The starting design is a 64-residue minibinder against D-malate degradation protein R from Enterobacterales.

Target sequence: MQKGILKDLNDLYYFAQVAQYGGFSAASRALDIPKSKLSARVLALENRLGVLLFQRTTRRVKLTETGSLLLRHAQAAINEAEIAQELIDQSRAEPSGLVRVSCPKLAADVLLSPCLPAFMAANPGIQVQLLANDNRFDPVTDKIDVALRLRQRKDMSEGMIARELGQSVRILVASPQYLAQHPSLTDPQQLSEHALLTLVDVSEQQTWDLEGPDGEKRAVRVRPRLMCSEWGILRGALYQHLGIALLPDITCHQALMQGELVRVLPQWACAPLIMHAVFPTRRGMLPSVRALVDFLAIQVPPLLLKGAVK

Starting binder sequence: MRVLVLSLAEFLRSIGRAYEIGDVYVIKVGDRYKVFYKSEDGSLVYEVMTEEELRELIERLRRR

The two are predicted to dock like this:
Amino acid sequence: MQKGILKDLNDLYYFAQVAQYGGFSAASRALDIPKSKLSARVLALENRLGVLLFQRTTRRVKLTETGSLLLRHAQAAINEAEIAQELIDQSRAEPSGLVRVSCPKLAADVLLSPCLPAFMAANPGIQVQLLANDNRFDPVTDKIDVALRLRQRKDMSEGMIARELGQSVRILVASPQYLAQHPSLTDPQQLSEHALLTLVDVSEQQTWDLEGPDGEKRAVRVRPRLMCSEWGILRGALYQHLGIALLPDITCHQALMQGELVRVLPQWACAPLIMHAVFPTRRGMLPSVRALVDFLAIQVPPLLLKGAVK
Amino acid sequence: MRVLVLSLAEFLRSIGRAYEIGDVYVIKVGDRYKVFYKSEDGSLVYEVMTEEELRELIERLRRR
Repeated sequence: MQKGILKDLNDLYYFAQVAQYGGFSAASRALDIPKSKLSARVLALENRLGVLLFQRTTRRVKLTETGSLLLRHAQAAINEAEIAQELIDQSRAEPSGLVRVSCPKLAADVLLSPCLPAFMAANPGIQVQLLANDNRFDPVTDKIDVALRLRQRKDMSEGMIARELGQSVRILVASPQYLAQHPSLTDPQQLSEHALLTLVDVSEQQTWDLEGPDGEKRAVRVRPRLMCSEWGILRGALYQHLGIALLPDITCHQALMQGELVRVLPQWACAPLIMHAVFPTRRGMLPSVRALVDFLAIQVPPLLLKGAVK
Repeated sequence: MRVLVLSLAEFLRSIGRAYEIGDVYVIKVGDRYKVFYKSEDGSLVYEVMTEEELRELIERLRRR
């Protein structure tokens, strides 16, 4: 005998939709379902559970504390149903469907540009939407299937899987001409005497946290000359001899090998960050998501190792 | 879009006080040296050194 929520799962769906759209009228319009039907279904669910899910003391629709708790679980159940449908749609063919990928802009330029097009060529049934930005994503709201993240270890939300791809270290670089024509640089605190370039575009005052010999740590307060999230512009500024930049080693590798850039303060670097492919546990069952994650796990680690400085 | 970049060697020769010793380029600044050299992984590195440190570097690189 079905009791409570399981008596009619559609009531849970209607509750979640009313909450998502912020009211019965808005949900009625979005779903093309009569407002009276939505109201009756939510009331029936409340009566069956013996609780109020929406507050009765306001003219606006507001969740009770119990309603907020239930909404999280209702959305999870809806997500599982959607995954089941996607599995069926993919069950008989090559991996297919839309895969939404999030990553930092620089990772897209340096790590995905060499390999993601080859993945797409090998998987013609997969449509890729790449969201290249540096903002933090919310897996539920943003519906991201796979995110590339540079994180310190052990920083994971429940319900997510992280596949480690390798590490990245930010180092100090400049052109030889800049260094030849500007004051000697032997200690991190002298960076304040130099023109500085950064990919961090949201703060006029920044702190560069460096680690040096024997684990010594230095925090250098800087006011960069250029604050820019665009790799091409920052690279152009380096080649115009405009300053010293703090950059991931993989972005500098070729220029360092060719002598177009040089590493400065070579005993100093930022603490390593670990690159992960992060995806919801339940989405990892989809052939399209698994194909991408497996591909990244093969292709990205060699790129990170090749670019690593000693 | 294109940026004209002198090679390291061309630039250092143009400033008149740079010396080349094998793959090491140096500019004397007071009692110190700005030194540009390739590390073991092949990447270019900049350090400021005393004369003694520079001699030690040159000896080490010749062992390669």

Each effect reported here rests on a computed assessment of a predicted interface, so neither structures nor outcomes are measured.

The binder's fourth strand lies along the target, with L44 and Y46 making backbone hydrogen bonds to target R263. Binder F36 and Y46 rest against target L179, while binder K34 reaches the backbone at the end of the target helix spanning P176 to Q181. The binder's first helix leans on that same helix, and its first strand touches target Y239.

## Trial 1: L44A

Binder L44, in the fourth strand, packs against target G259 and V262 and makes backbone hydrogen bonds with L256 and R263. Swapping in alanine is predicted to leave a weaker binder. The variant has no reliable placement, so its contacts are unknown, but this design may need the leucine's packing to steady the strand.

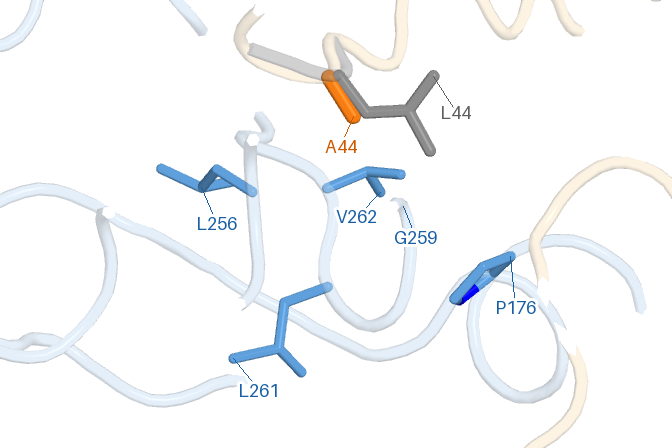
L44A near target L256, G259 and V262, with the old side chain gray, the new one orange and target residues blue. In every panel, a dashed line is a polar contact in that particular model; the text counts only contacts that most of the models share.

## Trial 2: G42V

Binder G42, in the fourth strand, only grazes target L256 and M257. Carrying G42V, the modelled complex appears much less stable than the starting design. No dependable pose emerges, perhaps because a branched side chain is too bulky for this spot.

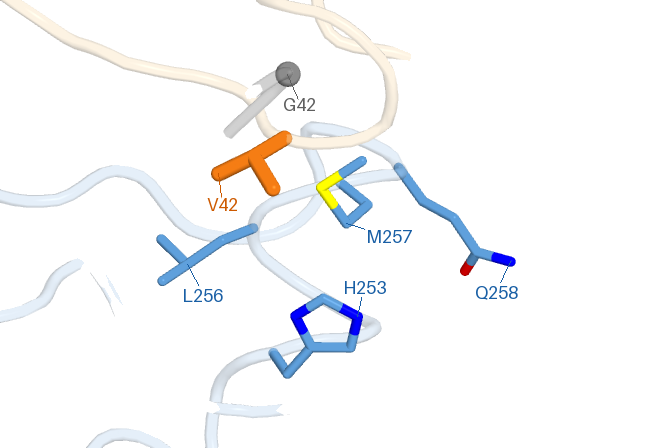
G42V laid onto the earlier design's pose, beside target L256 and M257.

## Trial 3: K34W

From the third strand, binder K34 hydrogen-bonds to the backbone of target L179, A180 and H182. Once K34W is made, the predicted interaction is severely undermined. The binder cannot be placed with confidence. Lysine's charged amine probably caps the exposed carbonyls at the end of the target helix, which tryptophan cannot do in the same way.

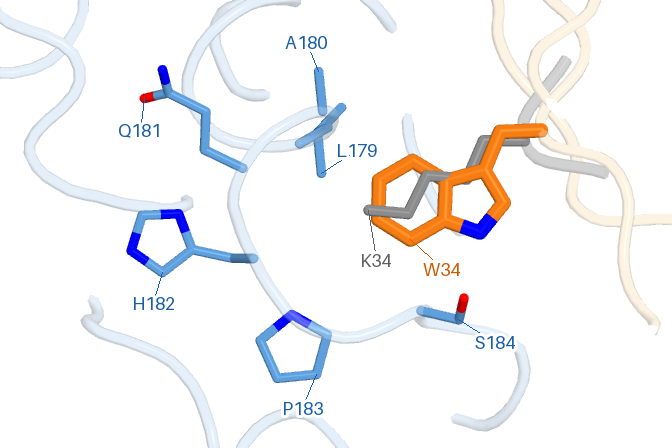
K34W laid onto the earlier design's pose, near target L179, A180 and H182.

## Trial 4: V5M

Binder V5, in the first strand, rests on target Y239. The predicted outcome of V5M is no real change in binding, and valine stays. Methionine makes no lasting target contact, suggesting that the original one contributes little.

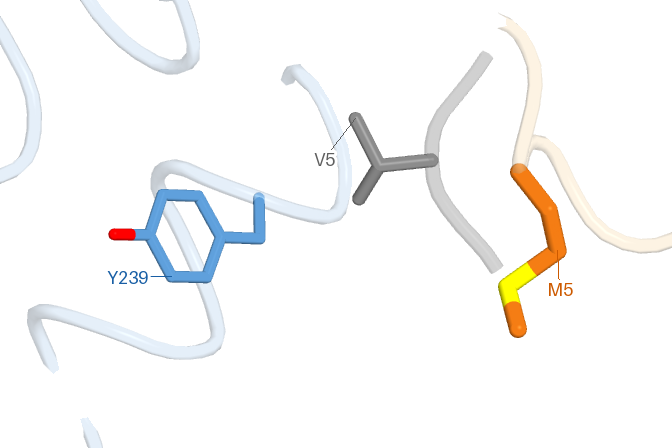
V5M with target Y239.

## Trial 5: V3S

Binder V3 touches target Y239 from the same strand. The V3S variant is predicted to bind about as well as the starting design and is not kept. Serine loses the contact, again suggesting that this patch is peripheral.

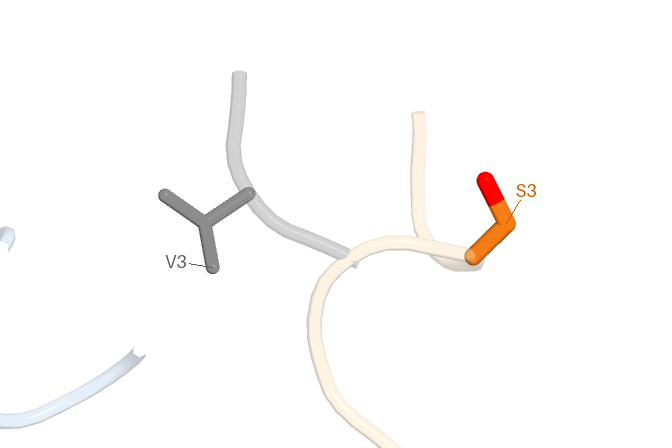
V3S with the old binder laid onto the new pose and no target residue close enough to draw.

## Trial 6: A18S

Binder A18 sits in a loop and has no consistent contact with the target. With A18S, binding is expected to improve, and this becomes the best design so far.

Serine makes no steady contact either, but contacts shift elsewhere. Binder L8 moves from target P176 to A180 and Q181, binder F11 trades target Q177 for P176, and binder V5 leaves target Y239. The effect may be indirect, through the seating of the first helix, though the contacts do not show how.

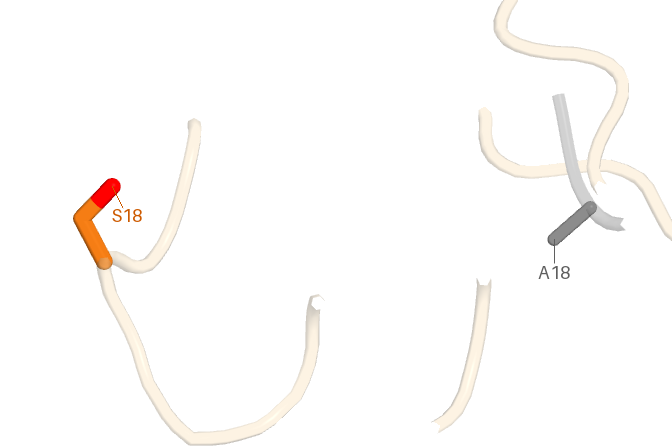
A18S with the old binder laid onto the new pose and no target residue within drawing range.

## Trial 7: Y46L

Binder Y46, in the fourth strand, lies against target L179 and V262 and pairs its backbone with R263. Swapping in leucine is predicted to give a much weaker binder than the best design so far. No trustworthy pose remains. Leucine could make the same backbone bonds, so the likely loss is the ring's reach across two hydrophobic target residues.

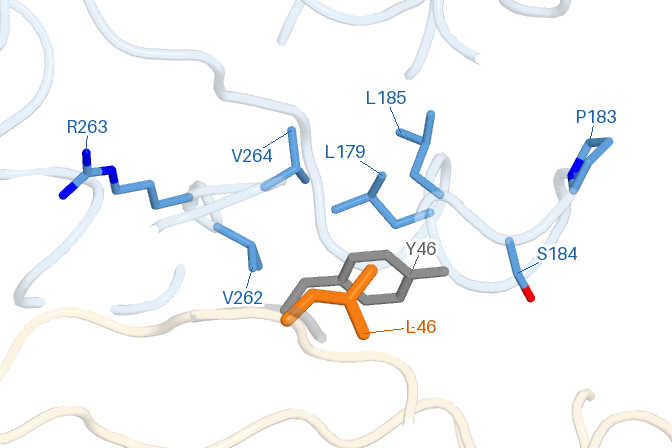
Y46L among target L179, V262 and R263.

## Trial 8: G42A

Binder G42 still just brushes target L256 and M257. Carrying G42A, the modelled complex appears as stable as the best design so far, which keeps its glycine. Alanine packs against target M257, while binder I15 loses target P176 and binder S43 loses target L256. There seems to be room for a methyl group, unlike valine's larger branch, but no net benefit.

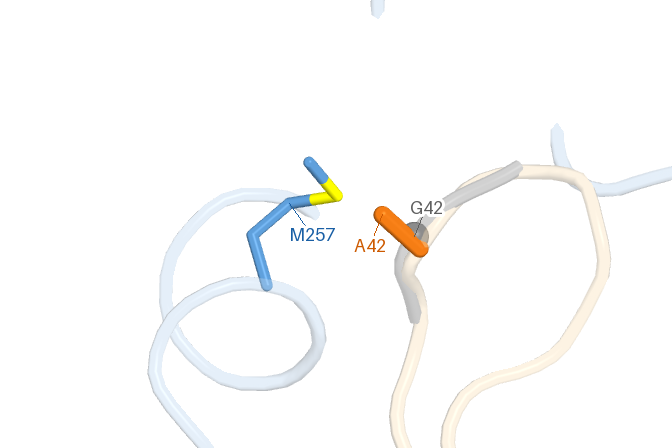
G42A beside target M257.

## Trial 9: V45D

Binder V45, in the fourth strand, contacts target P266. Once V45D is made, the computed interaction is greatly weakened. Aspartate still touches P266, so the contacts alone do not explain this. Placing a charge against a nonpolar ring may be costly, and aspartate also favors strands much less than valine does.

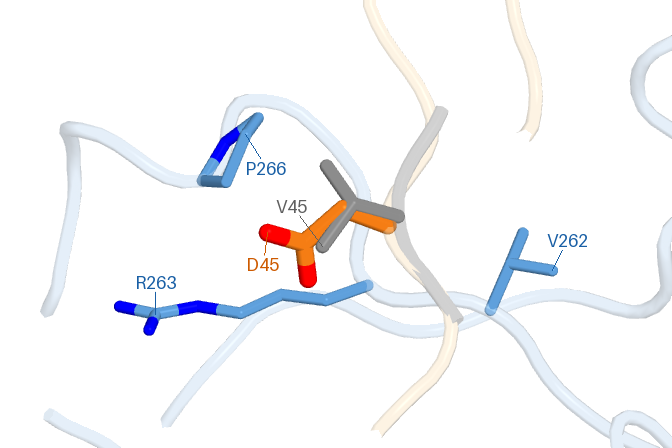
V45D near target V262, R263 and P266.

## Trial 10: Y19L

Binder Y19, in the loop beside S18, leans on target G259. The predicted outcome of Y19L is a gain in binding, and it is carried forward with A18S.

Leucine packs against target P176 and forms a backbone hydrogen bond with G259. Binder S18 now meets target G259 and E260, and binder I21 meets target M257. In exchange, binder I15 loses target P176 and binder K38 loses its hydrogen bond to target M257. The smaller side chain plausibly lets the loop settle closer to the target.

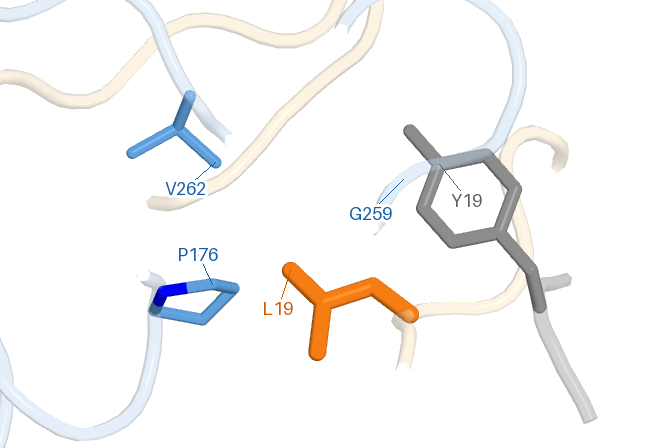
Y19L with the old binder laid onto the new pose, near target P176, G259 and V262.

## Trial 11: K34Q

Binder K34 retains its hydrogen bonds to the backbone of target L179, A180 and H182, and also touches S184. The K34Q variant is predicted to bind far worse than the best design so far.

Glutamine hydrogen-bonds to target S184 instead. Binder Y46 gains a bond to the backbone of target L185, but binder I27 and V48 lose target A180 and S184, respectively. A neutral amide appears to be a poor replacement for the charged helix cap.

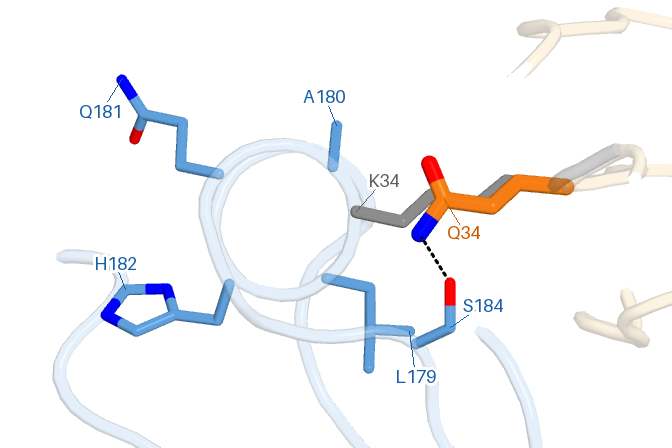
K34Q near target L179, A180, H182 and S184.

## Trial 12: F36Q

Binder F36, in the third strand, sits against target P176, L179 and V262. If F36Q were made, binding would be expected to suffer badly. The variant finds no convincing pose, probably because a flexible polar side chain cannot cover this hydrophobic patch as the ring does.

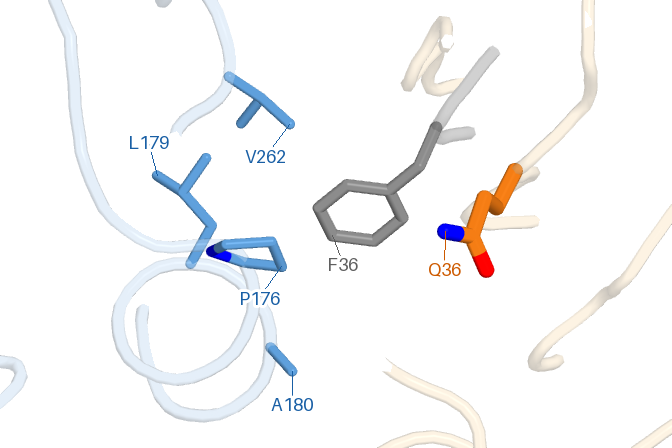
F36Q among target P176, L179, A180 and V262.

## Trial 13: L44A

This substitution is now made in the design carrying A18S and Y19L, where binder L44 still contacts target G259 and V262 and pairs with the backbone of L256 and R263. Swapping in alanine is predicted to leave a stronger binder, and it is kept.

Alanine retains those backbone bonds and the V262 contact, giving up G259. Binder I15 regains target P176, and binder K38 regains its bond to target M257. Binder F36 trades target V262 for A180, and binder I21 leaves target M257 and Q258.

The same substitution is unfavorable in trial 1. With the binder's loop now holding target G259, the bulk of L44 may be unnecessary or even obstructive, although neither earlier substitution is isolated as the cause.

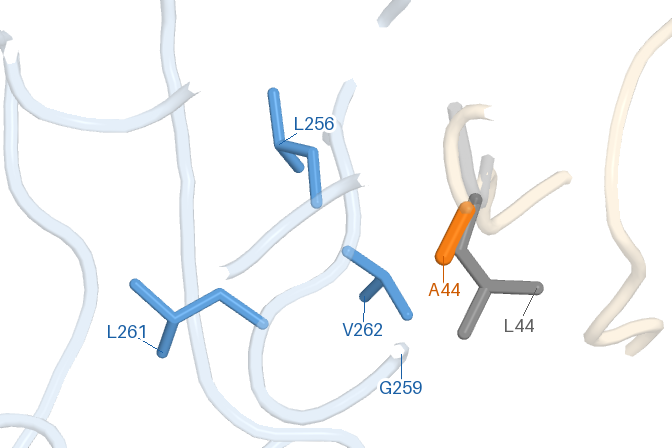
L44A near target L256, G259, L261 and V262.

## Trial 14: I15V

Binder I15, in the first helix, packs against target P176. Carrying I15V, the modelled complex appears about as stable as the best design so far, so isoleucine stays. Valine only skims target P176 and Q177, while binder L19 adds packing against target G259, which may offset the loss.

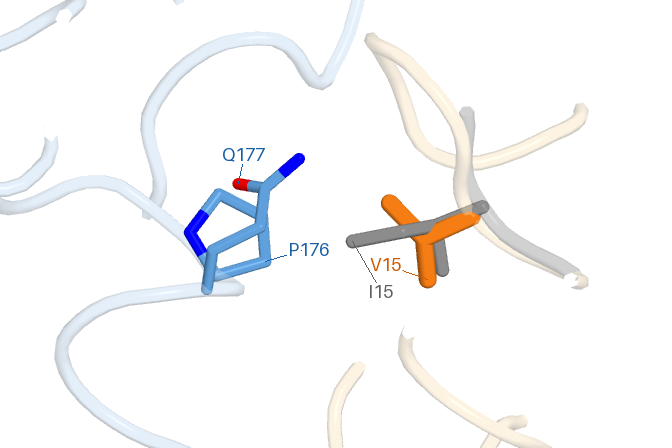
I15V beside target P176 and Q177.

## Trial 15: K34I

Binder K34 again starts out bonded to the backbone of target L179, A180 and H182. Once K34I is made, the predicted interaction is sharply weakened, and lysine stays.

Isoleucine only packs against target S184, which binder V48 no longer touches. Binder F36 gains target V262, and binder D41 and Y46 bond to the backbone of target K310 and L185, respectively. These additions apparently cannot make up for the missing amine.

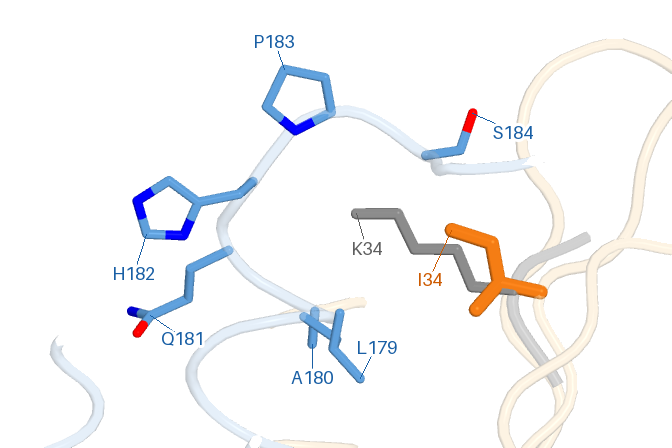
K34I near target L179, A180, H182 and S184.

## The resulting design

The best design overall carries A18S, Y19L and L44A. It has a confidently modelled interface and is predicted to bind far better than the starting design.

Final binder sequence: MRVLVLSLAEFLRSIGRSLEIGDVYVIKVGDRYKVFYKSEDGSAVYEVMTEEELRELIERLRRR

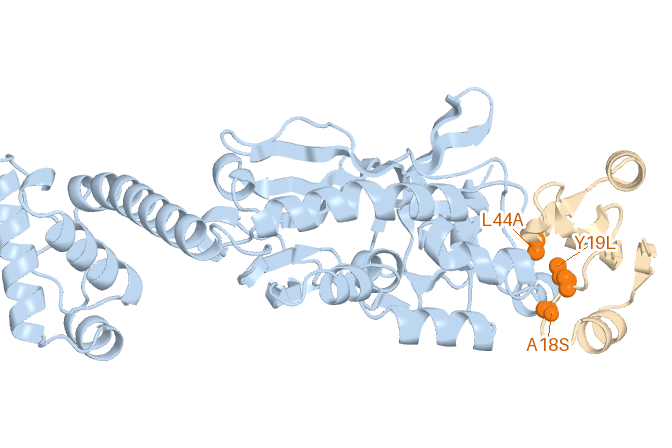
The whole final complex, with the target pale blue, the binder pale orange and the side chains changed by A18S, Y19L and L44A as orange spheres.

## What the target wants

The predictions favor lysine at binder position 34, bonding to the backbone of target L179, A180 and H182. They favor aromatic rings at 36 and 46 over the patch formed by target P176, L179 and V262, and a fourth strand that pairs with target R263 and presents nonpolar V45 to target P266. In the binder's loop, serine at 18 and leucine at 19 are preferred, and with those in place alanine does better than leucine at 44.

Binder positions 3, 5 and 15 tolerate the substitutions tried, while 42 is best kept to glycine or alanine. The predictions argue against tryptophan, glutamine or isoleucine at 34, loss of either aromatic ring, valine at 42 and aspartate at 45.